# Minibinder variants against hypoxanthine phosphoribosyltransferase

The target is hypoxanthine phosphoribosyltransferase from an Armatimonadota bacterium.

Target sequence: MAHFWEREIERIILTADQIRDAVQRLGEQITKDYQGKELHVVGVLRGATLFTAELVQAIDLPLTMDFIGITSYTPSARGVVRITKDLDESIQRRHVLVTECIVDTGLTLSYILRNLQTREPASIAVCALLDKYVRRIIDVPIAYRGFELPYVFVVGYGLDWHQRYRNLPFIATLKPEVLEGNAQQARQR

Starting binder sequence: MIILRLFPKSAIIETKDGTYEFPIDFSELPDNGEPPGESFDELLKKVKEVKKKYPGEIMEPEFEND

Predicted structure:
């Protein structure tokens, strides 16, 4: 039975099984490191939604979770980055783990970390499923890393192209004609 | 110190030796910072050149309104 994405995906970079194994490994490490601490997990909307949901189930500790929403680059915003959904609870004196699906330029994450640091958490650290350091502009500390990626654009497992493909259970590249964004160009073969 | 000023439609790199402006439209990009086209690739290339030229300096982002 054909999947809706079969004509659009070029290559699977990380399978669902590879992602599951990495999430389990990260969860075990975090469990070990946060013993005896009140862990508060903050997922970054929307890209880290699936990763955060799976990761917290792999952490064998009492924990609380929240999400922060950031609009990175929109014409209607009064700046390059604005918080669109702020935290529901204070993080003062809490051990915060920020979860991202991918760290690319570091711009958005650096903004988030600076903002949250002003709220005086007991500690703050980053867990990222994917680290694409070749596109790094601003250095950010990553305490827990799933995979390092080369210079490649990927979708799936929360990562999108024009809000699509977030629901793929794997991480993959798209065919060039899909990235061009015009269906009439895609018929060259 | 190197300052990277980010505006909705441009980016500016400020160094002790000069300023470099890039017309970048930060409209509706995917959350994962997907390929923004040629303008972003030029910014990234320049960032790498600046980091090589000033290896001891830290690049600080400034997120500007407009």
């Amino acid at each position: 039975m054909a999947h809706f994405w079969e004509r659009e995906i070029e290559r699977i970079i990380l399978t669902a099984d590879q992602i599951r194994d990495a999430v389990q490994r990260l969860g075990e490490q975090i469990t070990k490191d946060y013993q005896g601490k009140e862990l508060h997990v903050v997922g970054v909307l929307r890209g880290a939604t699936l990763f955060t949901a799976e990761l917290v189930q792999a952490i064998d500790l009492p924990l609380t979770m929240d999400f922060i929403g950031i609009t990175s680059y929109t014409p209607s915003a009064r700046g390059v980055v604005r918080i669109t959904k702020d935290l529901d609870e204070s993080i003062q004196r809490r051990h915060v783990l920020v979860t991202e699906c991918i760290v690319d330029t570091g711009l958005t994450l650096s903004y988030i970390l600076r903002n949250l640091q002003t709220r005086e958490p007991a500690s703050i650290a980053v867990c990222a499923l994917l680290d694409k350091y070749v596109r790094r502009i601003i250095d950010v500390p990553i305490a827990y890393r799933g995979f390092e990626l080369p210079y490649v654009f990927v979708v799936g497992y929360g990562l999108d192209w024009h809000q699509r493909y977030r629901n793929l259970p794997f991480i993959a590249t798209l065919k060039p004609e899909v990235l061009e964004g015009n269906a009439q160009q895609a018929r060259q073969r | 110190m190197i300052i990277l000023r980010l505006f909705p439609k441009s980016a500016i790199i400020e160094t002790k030796d000069g300023t470099y402006e890039f017309p970048i439209d930060f409209s509706e990009l995917p959350d994962n910072g997907e390929p923004p086209g040629e303008s972003f690739d030029e910014l990234l290339k320049k960032v790498k050149e600046v980091k090589k030229k000033y290896p001891g300096e830290i690049m600080e982002p400034e997120f500007e309104n407009d």

All structures and effects on binding are computed predictions, not measurements.

## The binder's fourth strand and central loop

Variant 1 introduces K48R and F63L into the starting binder, the initial parent sequence. Lys48 hydrogen-bonds to the backbone of target Val134, and Phe63 lies against target Val80, Val81, Leu107 and Tyr111. The variant ranks worse and is discarded. Arg48 preserves the bond, but Leu63 makes no stable contact, suggesting that this hydrophobic patch needs a larger side chain.

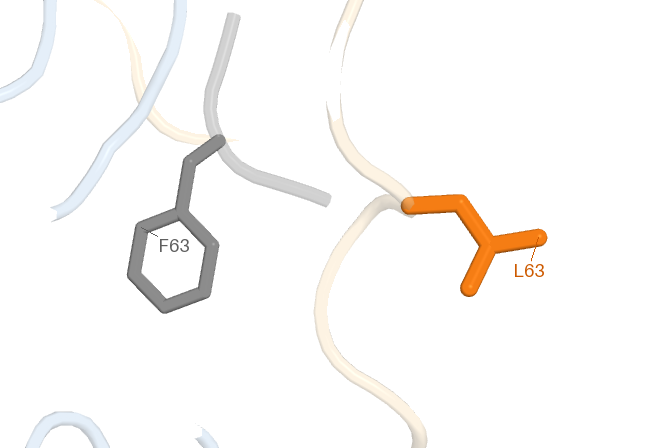
F63L, with the old binder overlaid on the new pose and the old side chain in gray, the new in orange and no target residue (otherwise blue) near enough to draw. In every panel, a dashed line is a polar contact in that particular model; the text goes by what most predictions agree on, which may be fewer bonds.

Variant 2 combines E34D and L44F. Glu34 rests on target Phe153 and Trp161, near the like-charged Asp160, while Leu44 contacts target Arg135. The ranking is essentially unchanged, so the parent stays. Asp34 forms a salt bridge with target Arg135 and Phe44 also reaches target Val134. Losses elsewhere, including the binder's Lys48 hydrogen bond, may offset these gains.

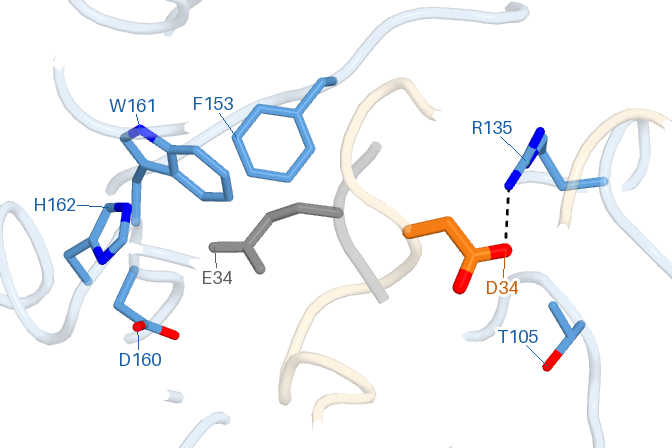
E34D with target Arg135, Phe153, Asp160 and Trp161.

Variant 3 changes the same Glu34 through E34Y and adds P36S, where proline only grazes target Arg135. It ranks better and becomes the parent sequence. Tyr34 lies against target Trp161 and hydrogen-bonds to the His162 backbone, Ser36 bonds to target Arg135, and binder Glu60 gains a salt bridge with target Arg114. Added polar contacts and the removal of a charge near target Asp160 may both help, but the mutations are not tested separately.

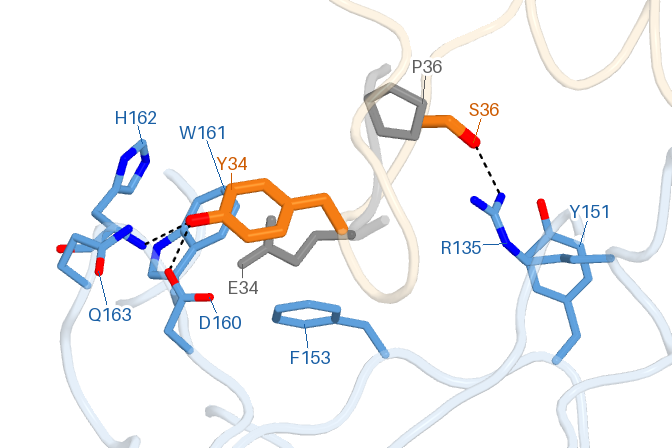
E34Y and P36S with target Arg135, Phe153, Asp160, Trp161 and His162.

In variant 4, D31R replaces an aspartate with no stable contact, and F63M replaces a ring resting on target Val81 and Tyr111. This pair ranks worse and is dropped. Arg31 merely brushes target Ser72, Met63 contacts target Val80 and Tyr111, and the binder's Glu60 salt bridge disappears. Flexible methionine may fill the patch less well than phenylalanine.

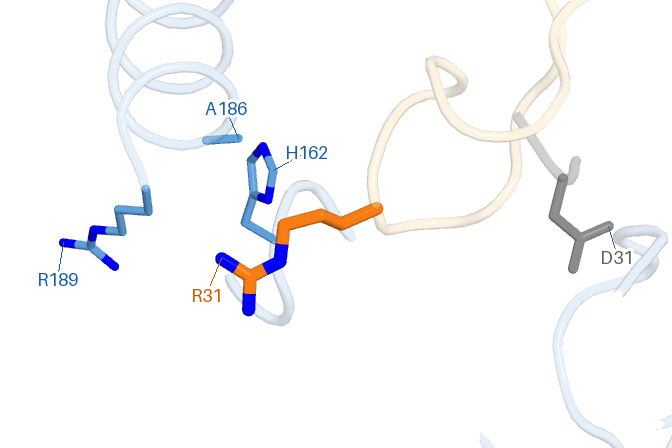
D31R, with the old binder overlaid on the new pose, and target His162, Ala186 and Arg189.

## The central loop and second helix

Variant 5 carries N32G and K48V. In the parent, Asn32 lightly touches target Ile102 and Asp104, and Lys48 bonds to the target Val134 backbone. The result ranks worse. Neither new residue holds a contact, and binder Tyr34 leaves target Trp161. Valine cannot replace the lysine's side-chain hydrogen bond, and glycine may loosen the loop.

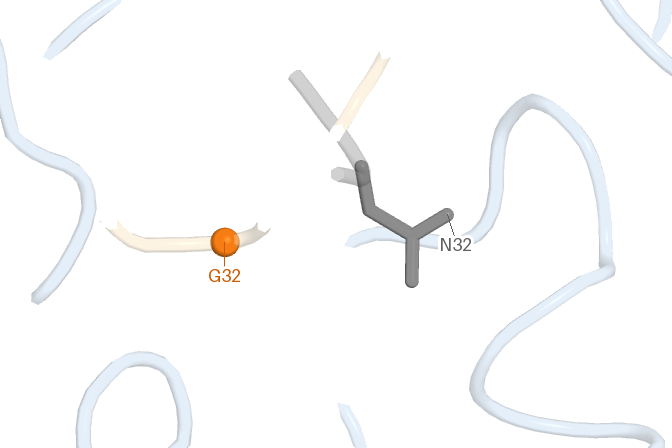
N32G, with the old binder overlaid on the new pose and no target residue within drawing range.

N32Y and G33Y make up variant 6, replacing the lightly engaged Asn32 and a glycine whose backbone bonds to target Asp104. It ranks worse than the parent. Tyr32 nevertheless contacts target Ile102, Phe153 and Leu159 and bonds to Lys132, while Tyr33 meets target Phe153, Trp161 and Ala186. The glycine's bond is lost and binder Tyr34 shifts from target Trp161 to Asp104, so the added rings may distort the loop.

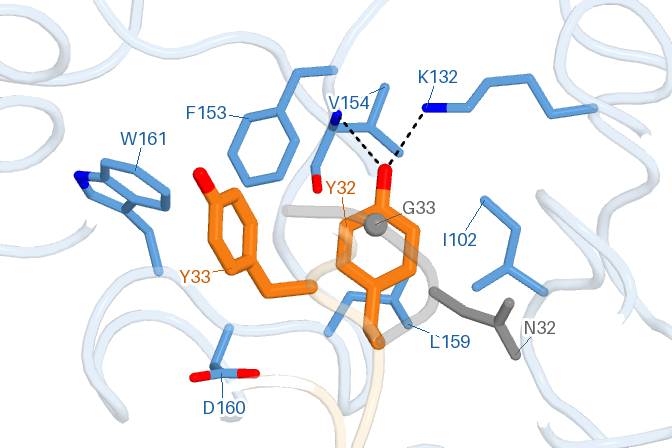
N32Y and G33Y with target Ile102, Lys132, Phe153, Leu159 and Trp161.

Variant 7 pairs L43F, at a leucine touching target Ile137, with N65S, at an asparagine skimming target Ala77, Arg78 and Gly79. Together they rank worse. Phe43 still meets target Ile137, and Ser65 bonds to the target Ala77 backbone and contacts Arg78. These contacts do not explain the decline.

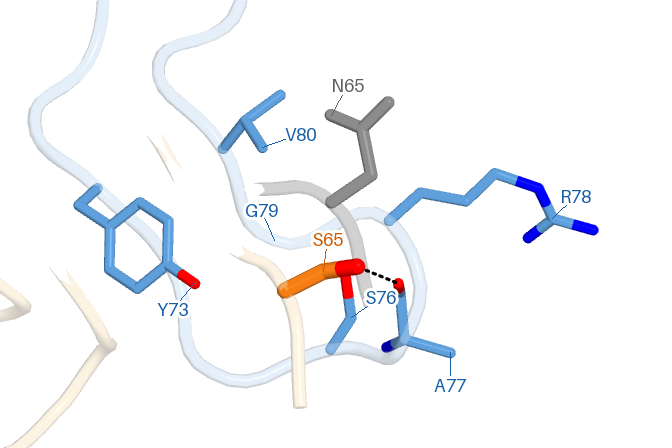
N65S with target Ala77, Arg78, Gly79 and Val80.

## The first helix and nearby loops

Variant 8 introduces F26M and D31E. Phe26 sits against target Tyr73 and Val80, whereas Asp31 has no consistent partner. The variant ranks level with the parent, which is retained. Met26 keeps only target Val80, while Glu31 hydrogen-bonds to the target backbone from Asp104 to Thr108. The lost aromatic contact, or the cost of burying a carboxylate, may cancel the new bonds.

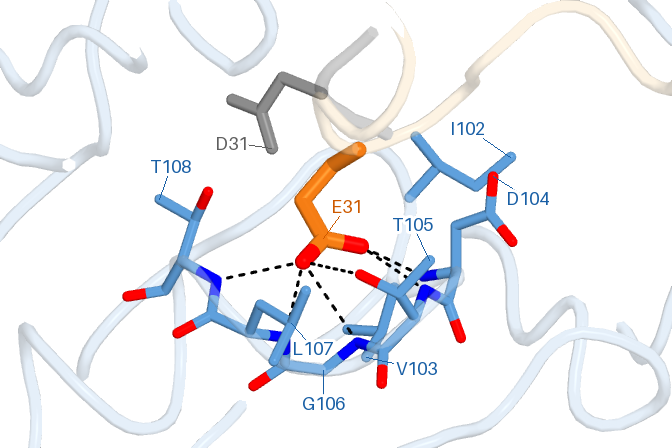
D31E with the target loop and helix from Ile102 to Thr108.

Variant 9 contains N32A and E62D. Both original residues are peripheral, Asn32 beside target Ile102 and Asp104, and Glu62 beside target Arg114. The mutations leave it ranking worse. Ala32 touches target Phe153, and Asp62 has no stable partner. Shortening may cost useful reach, although such faint original contacts make this uncertain.

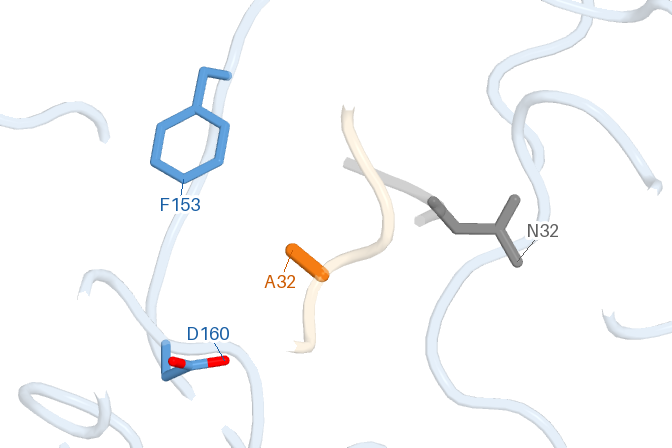
N32A, with the old binder overlaid on the new pose, and target Phe153 and Asp160.

Variant 10 tests Y34A and K51R. Tyr34 contacts target Trp161 and bonds to the His162 backbone; Lys51 bonds to the target Ile137 backbone and pairs with Asp139. This variant ranks worse. Arg51 retains those interactions and adds the target Arg136 backbone, while Ala34 touches target Phe153 and Trp161 but loses the hydrogen bond. The smaller side chain at 34 may be responsible, though its effect is not isolated.

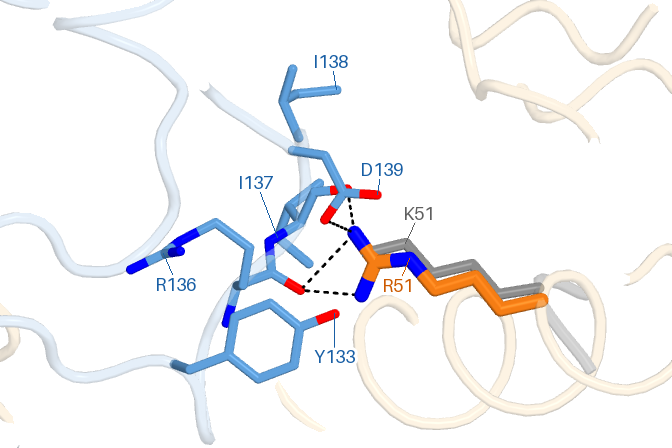
K51R with target Arg136, Ile137, Ile138 and Asp139.

Variant 11 combines P8K, P30I and S39R. Pro8 rests on target Tyr73 and Val80, while Pro30 and Ser39 make no lasting contact. It ranks far better, and all three mutations pass into the new parent sequence. Lys8 bonds to the target Ala77 backbone and keeps Val80, Ile30 meets target Ser72, and Arg39 remains unengaged. Binder Phe26 also gains target Ser72 and Val81, and the binder's Leu29 backbone bonds to target Thr105. Replacing the prolines may let the first helix and neighboring loop seat more closely, but no single mutation can be credited.

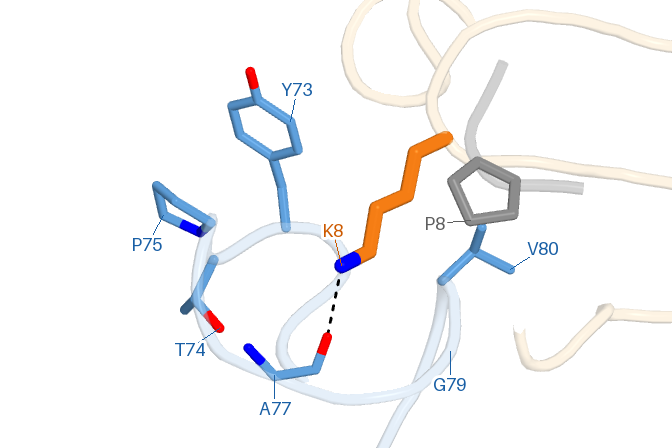
P8K with target Tyr73, Pro75, Ala77 and Val80.

## The fourth strand and the binder's loops

Variant 12 carries M59E and E64L. Met59 lies against target Ile138, and Glu64 shares a backbone hydrogen bond with target Val80. It ranks worse and is set aside. Glu59 hardly reaches target Ile138, Leu64 only grazes target Gly79 and Val80, and binder Lys8 loses its bond to target Ala77. A charge probably suits the isoleucine surface poorly, and the lost backbone pairing may add to the cost.

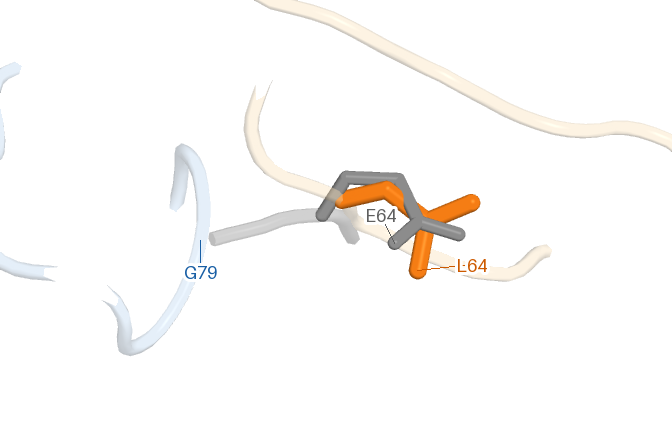
E64L with target Gly79.

In variant 13, N32L and M59I are made together. Asn32 now contacts target Ile102 and Leu159, with a backbone bond to Asp104, and Met59 covers target Ile138. The ranking scarcely moves, and the parent is kept. Leu32 rests on target Asp104, and Ile59 maintains the Ile138 contact. Position 59 appears to accept another hydrophobic residue, and leucine, close to asparagine in size, seems tolerated at 32.

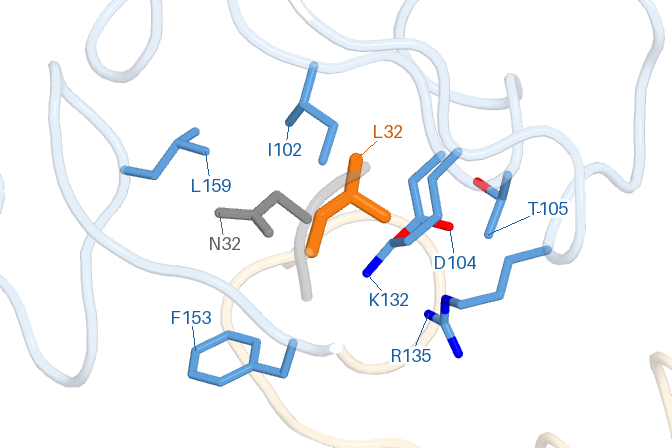
N32L with target Ile102, Asp104, Phe153 and Leu159.

Variant 14 brings together K8Q, P61I and F63M. Lys8 engages target Ala77 and Val80, Pro61 touches target Ile138 and bonds through its backbone to Arg114, and Phe63 spans target Val80, Val81, Leu107 and Tyr111. The combination ranks worse. Gln8 just brushes target Gly79, Ile61 gains target Leu107 but loses the Arg114 bond, and Met63 keeps only the valines. The binder's Glu60 salt bridge and Glu64 backbone bond also vanish, suggesting a less securely seated strand.

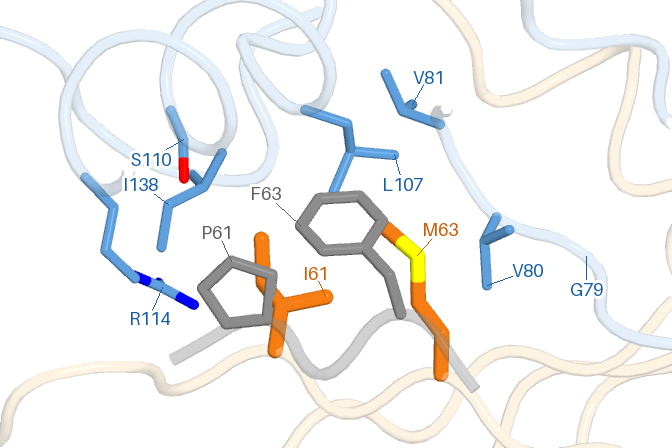
F63M and P61I with target Val80, Val81, Leu107, Arg114 and Ile138.

Variant 15 comprises K8E, Y34S and D41E. Lys8 has the contacts just described, Tyr34 lies on target Trp161, and Asp41 bonds to target Tyr151. It ranks about the same, leaving the parent in place. All three new residues make only glancing contact, while the binder's Asp31 backbone gains a bond to target Thr108. The contacts do not readily explain this tolerance, which suggests that none of the three original side chains is indispensable here.

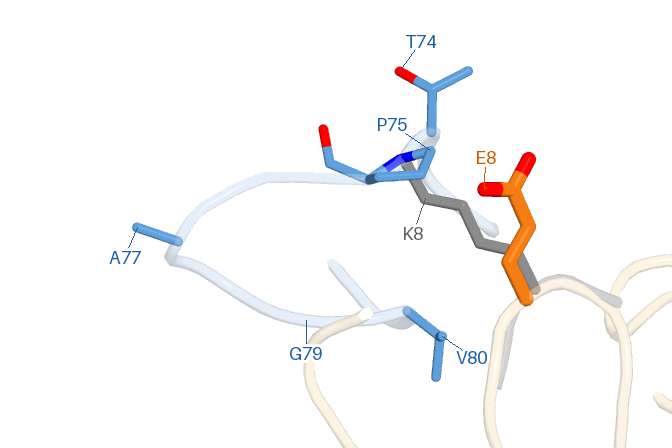
K8E with target Pro75, Ala77, Gly79 and Val80.

Variant 16 introduces D31S and E64D. In this parent, Asp31 contacts target Val103 and bonds to the backbone from Asp104 to Gly106 and to the Thr105 side chain, but lies near the acidic Glu100 and Asp104. Glu64 pairs with the target Val80 backbone. The variant ranks better and is adopted. Ser31 only skims target Phe153, and Asp64 preserves the pairing. New hydrogen bonds link binder Lys8, Asn32 and Asn65 to target Pro75, Lys132 and Val80, respectively. Relief of charge repulsion may outweigh the lost bonds, although E64D could also contribute.

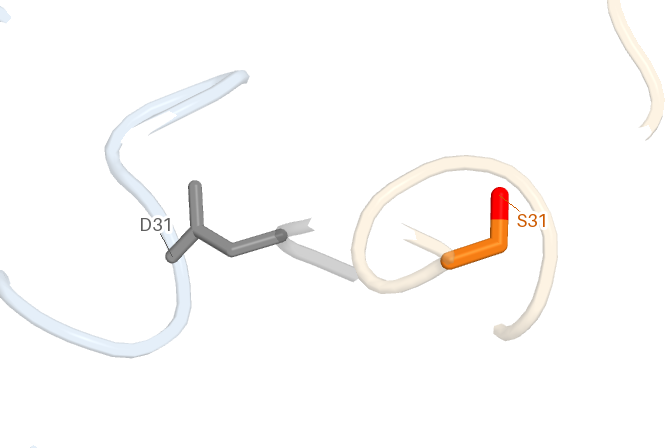
D31S, with the old binder overlaid on the new pose and no target residue close enough to show.

## The assembled interface

Variant 16 is the best design overall, carrying P8K, P30I, D31S, E34Y, P36S, S39R and E64D. It ranks far better than the starting binder, and its interface is predicted with confidence.

Final binder sequence: MIILRLFKKSAIIETKDGTYEFPIDFSELISNGYPSGERFDELLKKVKEVKKKYPGEIMEPEFDND

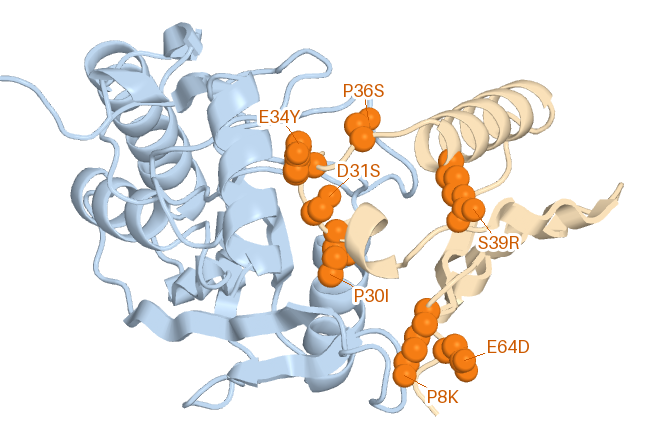
The final complex, with the target in pale blue, the binder in pale orange and side chains that differ from the start as orange spheres.

The predictions favor hydrophobic cover over two target surfaces. At Val80, Val81, Leu107 and Tyr111, binder Phe63 is central, supported by Phe26, Leu6 and Leu29; every variant replacing Phe63 ranks worse, though always alongside other mutations. At target Ile137 and Ile138, the binder supplies Phe40, Leu43, Val47, Pro61 and methionine or isoleucine at 59.

Around these surfaces, the favored design places binder Lys48 at the target Val134 backbone, Lys51 at target Asp139, and an acidic residue at 64 whose backbone pairs with target Val80. It replaces the prolines at 8, 30 and 36, while keeping a medium-sized residue at 32 and glycine at 33. Tyrosine at 34 suits target Phe153 and Trp161 but appears replaceable.

The predictions argue against a charge facing target Ile138, paired bulky rings at binder positions 32 and 33, and, more tentatively, an acid at 31 near target Glu100 and Asp104, where a small neutral side chain is favored even though it makes fewer contacts.